An exposed phenylalanine, flanked on its helix by an arginine and a glutamate, marks the site that this nanobody addresses on a bacterial PIN domain-containing protein. Every structure here is predicted, and every change in binding is calculated rather than measured.

Target: MIRAVIDTNVMFEGLTKRDSAGTLILRAWRAGLFQSCVSLALQYEYLDVLARKLSPPRWQRVQPVLGSLLRSAEPIISHYRWRPSSPDPGDEFVIDCAMNARAWIVTYNVRDFELARFELGLVVLSPQEFLTQLSE

Starting nanobody: EVQLVESGGGLVQPGRSLTLSCAASGFPPGYYQDGWYRQAPGKQRELVAAIDDRGIYYADSVKGRFTISRDNAKNSIYLQMNSLRPEDTALYYCARRRLTREPLTLKYWGQGTQVTVSS

In silico complex, binder last:
Amino acid sequence: MIRAVIDTNVMFEGLTKRDSAGTLILRAWRAGLFQSCVSLALQYEYLDVLARKLSPPRWQRVQPVLGSLLRSAEPIISHYRWRPSSPDPGDEFVIDCAMNARAWIVTYNVRDFELARFELGLVVLSPQEFLTQLSE
Amino acid sequence: EVQLVESGGGLVQPGRSLTLSCAASGFPPGYYQDGWYRQAPGKQRELVAAIDDRGIYYADSVKGRFTISRDNAKNSIYLQMNSLRPEDTALYYCARRRLTREPLTLKYWGQGTQVTVSS
């Protein structure tokens, strides 16, 4: 079974758009078509980003869905922290989670992970590339 | 037995150019990430440039001056180094990783070739 860490931008799109690659990925997550992997730090980033960017009514509607997704995720304990890090602190959480989970990264910002891809051998896919891999 | 052999290092004056070559042998067919690393005395090894089928990476300190390329038919990886500076002085290593569906696969290293940029 494919193991994947879903970057916050994919989570955000999947929870806020109707017909996007992010939406399909969250459906696949709910259906158990891959093993989602989430560290405590990544979970807090999801919560922080969604609470800041959504209106209070939209945030209230999204919370049960996010809670359900997180309950089905494999919890990842970060024993290793990669350095040097990405310029974006959010990317650090995703990289650390994927390293400790031995998982793929799914993100709209593939270029932000090029150093991690080459240095660490992490598999980094766009949402569309990931959906293609799930259909195989 | 897999092997990476670097060549093309040497002593050059600032502003000059060098081409490093890395001959790869014994690797099974597959998809590979290839890179050039460097290590100056007393410093950590750093990734200088990397290439695979999906893209190319350059460290900020070498962008616009260095060009990585490879020739899969000749099993060779190249680093064209232009406008060399004294801070480019280092031992340069070729490195290769086989891409699989499994992340965190081990990287294979060459022995290194010395580049010295001095007036």

That phenylalanine is target F118, between R117 and E119. Numbering runs sequentially along each chain, without an antibody scheme. Each variant is made from the incumbent, the best design so far, and compared with it.

## Variant 1: L104F

Problem: Binder L104, in CDR3, nestles among target M99, R102, L120 and L122, while its backbone hydrogen-bonds to that of G121. What does phenylalanine do here?

Solution: The modelled interface holds about level, and the incumbent stays. F104 keeps the same contacts, suggesting that this largely hydrophobic patch has room for a ring but gains nothing from it.

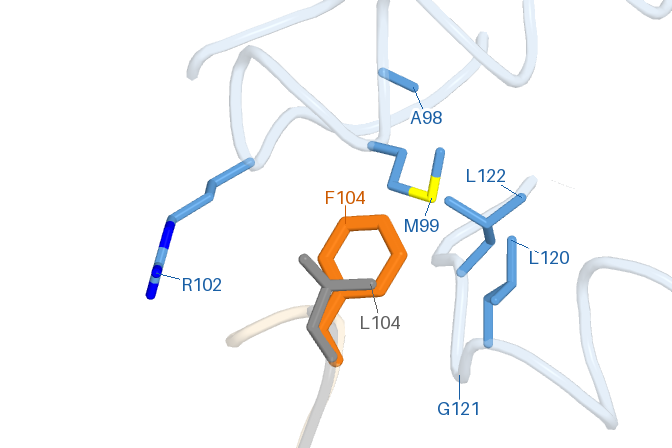
L104F beside target M99, R102, L120 and L122, with the old side chain gray, the new one orange and target residues blue. The close-ups each come from a single predicted structure, whose polar contacts are dashed; the description keeps to bonds found in a majority of the models.

## Variant 2: R97L

Problem: Binder R97, also in CDR3, hydrogen-bonds to the backbone of target F118 and E119 and rests against G121. How does leucine compare?

Solution: The calculation strongly disfavors it, and finds no reliable binding arrangement. Leucine's side chain cannot donate hydrogen bonds, which probably explains the loss.

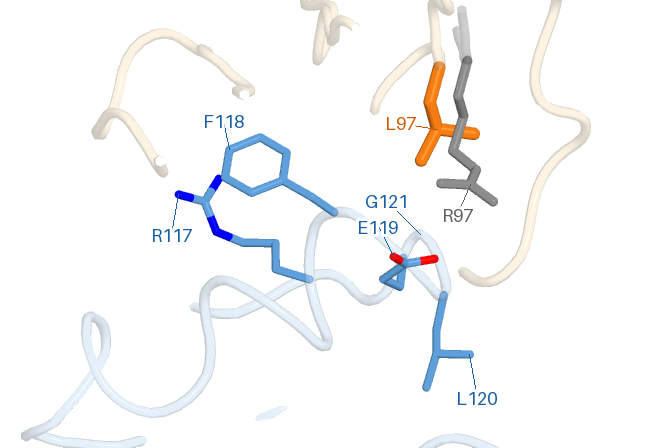
R97L beside target F118, E119 and G121.

## Variant 3: K107T

Problem: The binder's K107, in CDR3, only grazes target F118 and E119. What follows a mutation to threonine?

Solution: The modelled interface deteriorates sharply, and the nanobody's placement becomes uncertain. Such light contacts hardly explain this, though lysine's positive charge may matter near acidic E119.

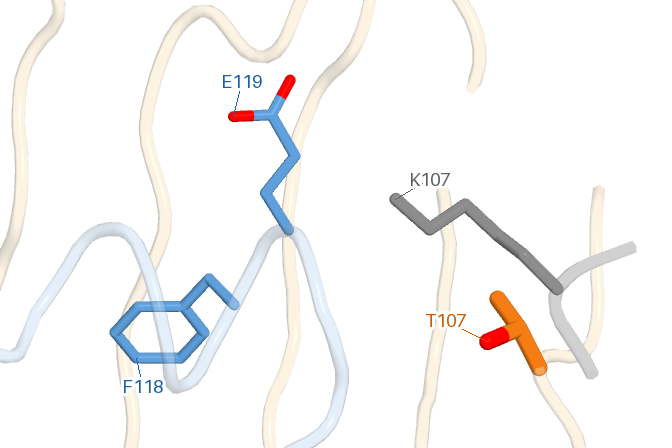
K107T near target F118 and E119.

## Variant 4: R97F

Problem: Suppose binder R97, with its bonds to the target backbone at F118 and E119, becomes phenylalanine. How does a flat aromatic ring fare?

Solution: It underperforms by a wide margin in silico, with no dependable pose. The ring offers bulk but no donor, so packing alone seems insufficient.

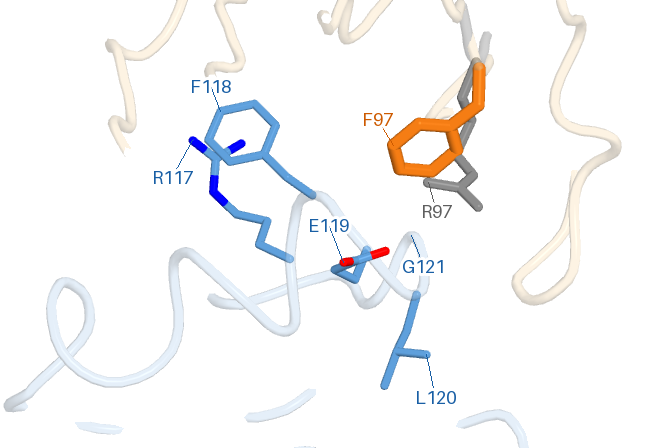
R97F laid onto the incumbent's pose, beside target F118, E119 and G121.

## Variant 5: L104V

Problem: Binder L104 lies against target M99, R102, L120 and L122. What happens with valine, also hydrophobic but a carbon shorter?

Solution: This variant is disfavored by the calculation, and its contacts cannot be assigned with confidence. Since leucine and phenylalanine both serve, valine probably lacks the reach to fill the patch.

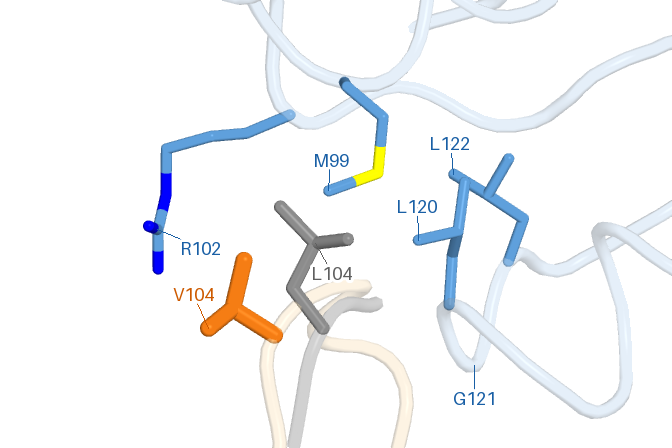
L104V among target M99, R102, L120 and L122.

## Variant 6: D52E

Problem: In CDR2, binder D52 forms a salt bridge with target R117 and touches F118. What is the effect of the same charge on a longer side chain?

Solution: The modelled interface deteriorates, leaving the pose in doubt. Glutamate's extra methylene may push the carboxylate out of position for R117, or crowd F118.

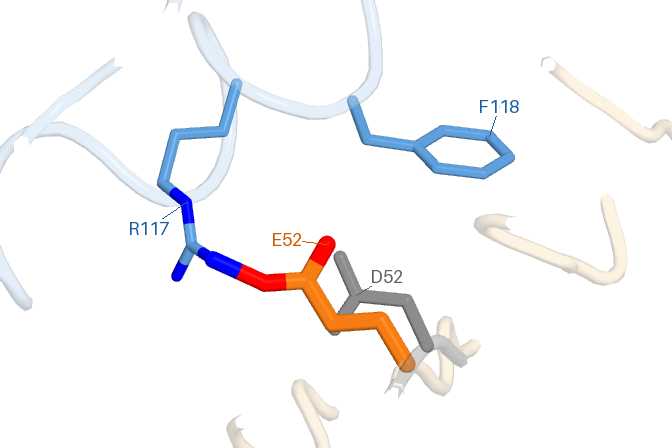
D52E next to target R117 and F118.

## Variant 7: R97T

Problem: Binder R97 donates hydrogen bonds to the backbone of target F118 and E119. How does threonine, whose hydroxyl can also donate, compare?

Solution: Threonine is heavily disfavored by the calculation, and no convincing complex emerges. Its hydroxyl likely sits too near the binder's own backbone to span the gap.

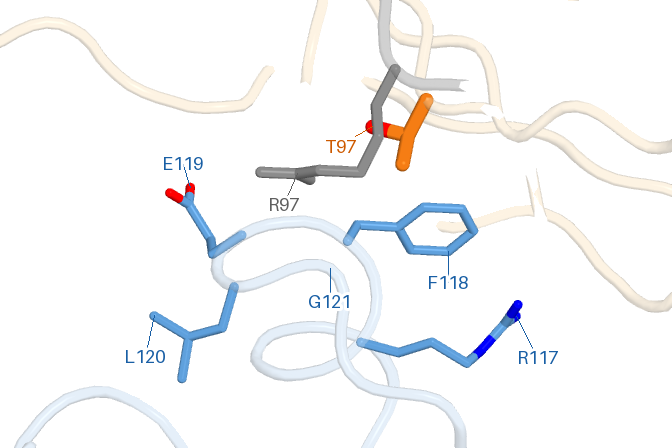
R97T opposite target F118, E119 and G121.

## Variant 8: P103W

Problem: Binder P103, in CDR3, leans on target R102. What comes of putting tryptophan there?

Solution: The variant underperforms in silico, without a trustworthy placement. Tryptophan can stack on arginine, but here its bulk may be more than the loop can accommodate against the target.

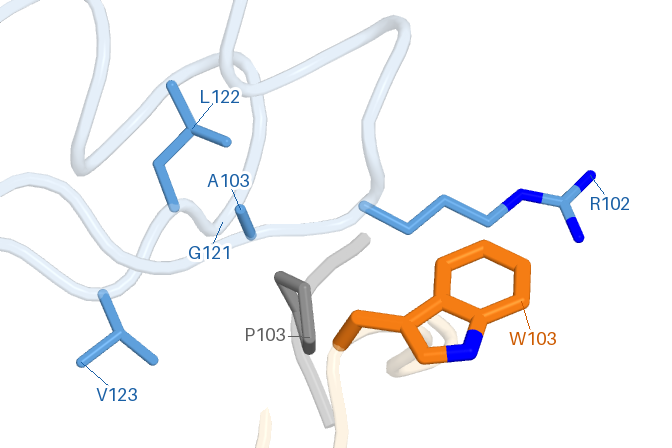
P103W near target R102, A103, L122 and V123.

## Variant 9: R97S

Problem: What if small, polar serine replaces binder R97, which contacts target F118, E119 and G121?

Solution: The modelled interface deteriorates greatly, and the docking is unresolved. Like threonine, serine is uncharged and presumably too short to reach the target backbone.

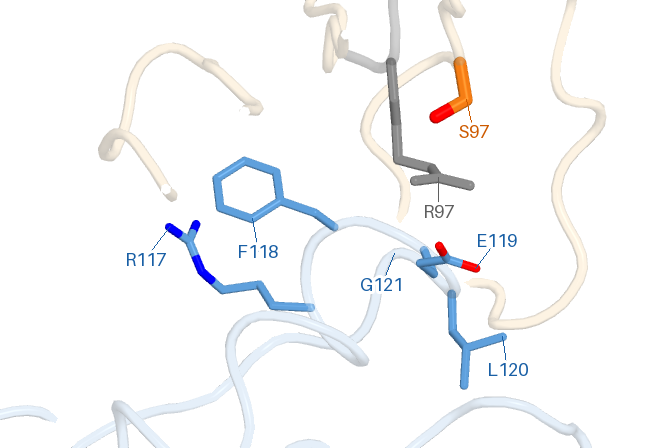
R97S beside target F118, E119 and G121.

## Variant 10: Q33V

Problem: In CDR1, binder Q33 hydrogen-bonds to the backbone of target R117 and sits against F118. How does valine do beside that ring?

Solution: The calculation disfavors the mutation and settles on no clear pose. Valine could offer hydrophobic contact, but losing glutamine's reach and hydrogen bond plausibly costs more.

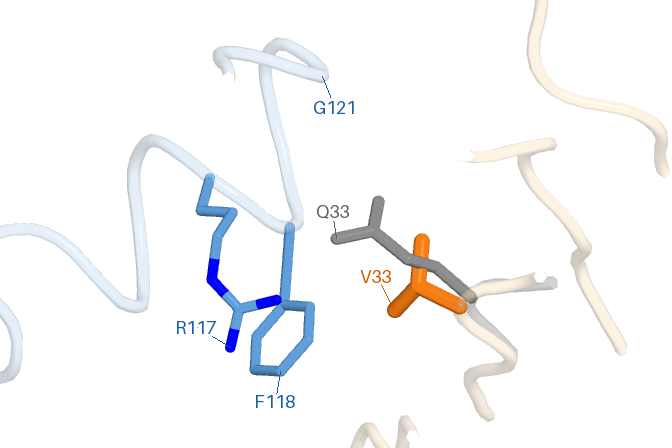
Q33V next to target R117 and F118.

## Variant 11: R97Y

Problem: Tyrosine combines length with a donor group. How does it fare in place of binder R97, against the backbone of target F118 and E119?

Solution: It underperforms severely in silico, with no secure arrangement. A neutral hydroxyl on a rigid ring apparently cannot mimic arginine's flexible chain and charged, hydrogen-bonding tip.

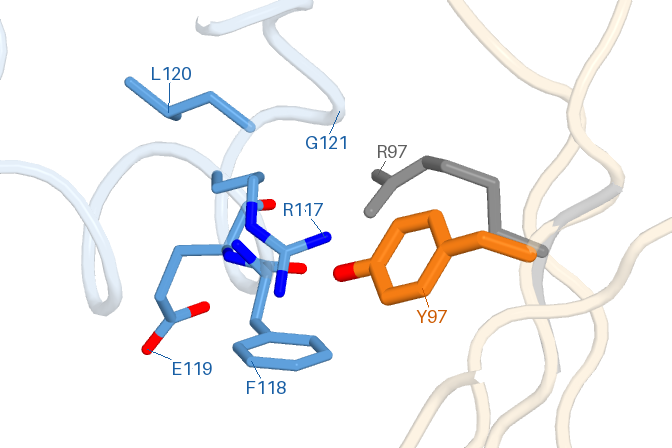
R97Y laid onto the incumbent's pose, near target F118, E119 and G121.

## Variant 12: P103N

Problem: Binder P103 touches target R102 and constrains its own loop. What changes with the more flexible, polar asparagine?

Solution: The calculation rates the two about equally, so the incumbent remains. N103 hydrogen-bonds to the backbone of target A103 and V123 and contacts L122, while binder L104 loses its backbone bond to target G121. The gains and losses seem to cancel.

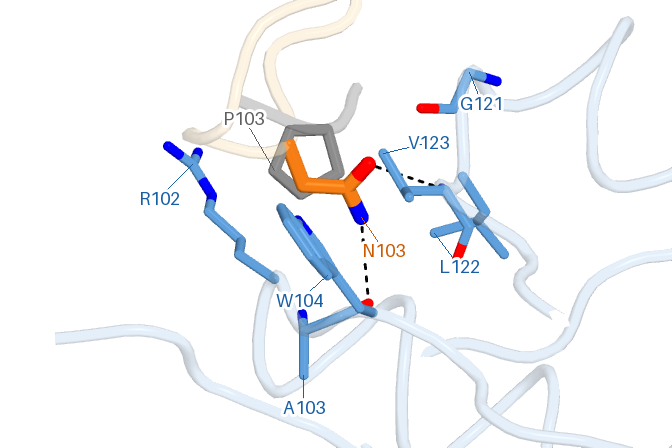
P103N among target R102, A103, G121, L122 and V123.

## Variant 13: L99V

Problem: Binder L99, in CDR3, makes no lasting contact with the target. What does shortening it to valine do?

Solution: The modelled interface improves, and L99V is carried forward in the new incumbent. V99 has no consistent target partner either, so contacts do not explain the gain. A beta-branched residue may steady the loop's shape.

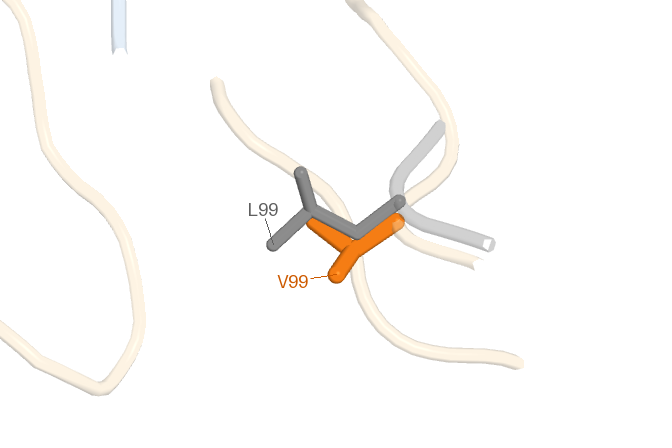
L99V, with no target residue close enough to draw.

## Variant 14: G55Y

Problem: Binder G55, in CDR2, just brushes target R117 and F118. What results from giving it a tyrosine side chain?

Solution: The variant underperforms the incumbent in silico and is dropped. Y55 does press against R117 and F118, but binder R54 loses its hydrogen bond to the backbone of target V124. Glycine may allow a turn that tyrosine distorts.

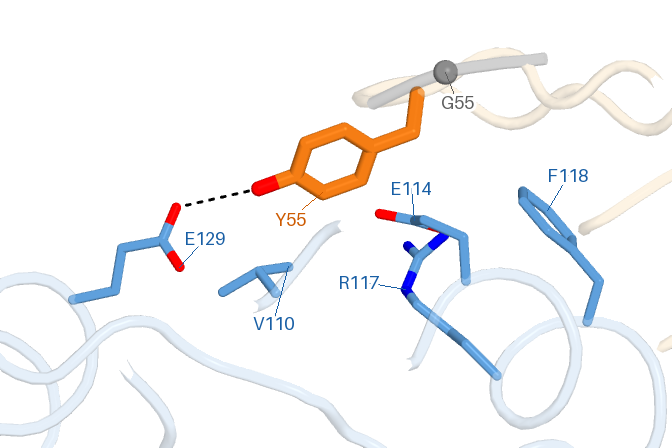
G55Y near target E114, R117, F118 and E129.

## Variant 15: L106P

Problem: Binder L106, in CDR3, has no persistent partner on the target. How does proline fare there?

Solution: It is favored by the calculation, and L106P joins L99V in the incumbent. P106 makes no stable target contact itself, but binder R97 regains a hydrogen bond to the backbone of target F118, also seen in the starting design. Proline's restricted backbone may help hold CDR3 in position.

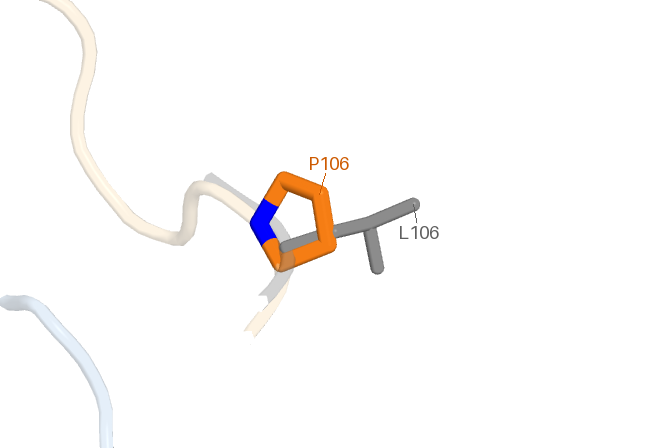
L106P, with no target residue near enough to show.

## What the target asks of a binder

The best design carries L99V and L106P. It far outperforms the starting nanobody in silico, and its interface is predicted with confidence.

Final nanobody: EVQLVESGGGLVQPGRSLTLSCAASGFPPGYYQDGWYRQAPGKQRELVAAIDDRGIYYADSVKGRFTISRDNAKNSIYLQMNSLRPEDTALYYCARRRVTREPLTPKYWGQGTQVTVSS

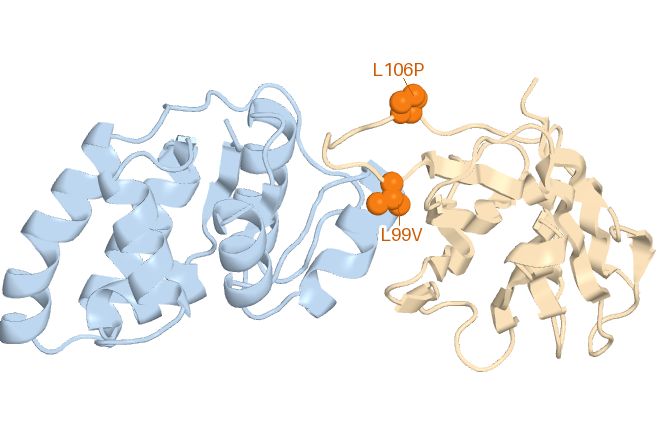
The final complex, with the target pale blue, the binder pale orange and the side chains from L99V and L106P as orange spheres.

The predictions favor arginine at binder position 97, bonding to the backbone of target F118 and E119; every replacement tried is far worse. Around target R117 and F118, they favor the polar reach of binder Q33 and the short acid D52, with A50 and Y57 against the ring. They also favor lysine at binder 107, which in the final model forms a salt bridge with target E119 and bonds to its backbone.

At binder 104, the preference is for leucine or phenylalanine, large enough to meet target M99, L120 and L122, while position 103 accepts proline or asparagine. The calculations argue against shortening the side chains at binder 33, 97, 104 and 107, lengthening the acid at 52, or putting large aromatics at 55 and 103. What they favor is keeping those contacts and adjusting CDR3 around them, with valine at 99 and proline at 106, which probably support the loop's binding shape.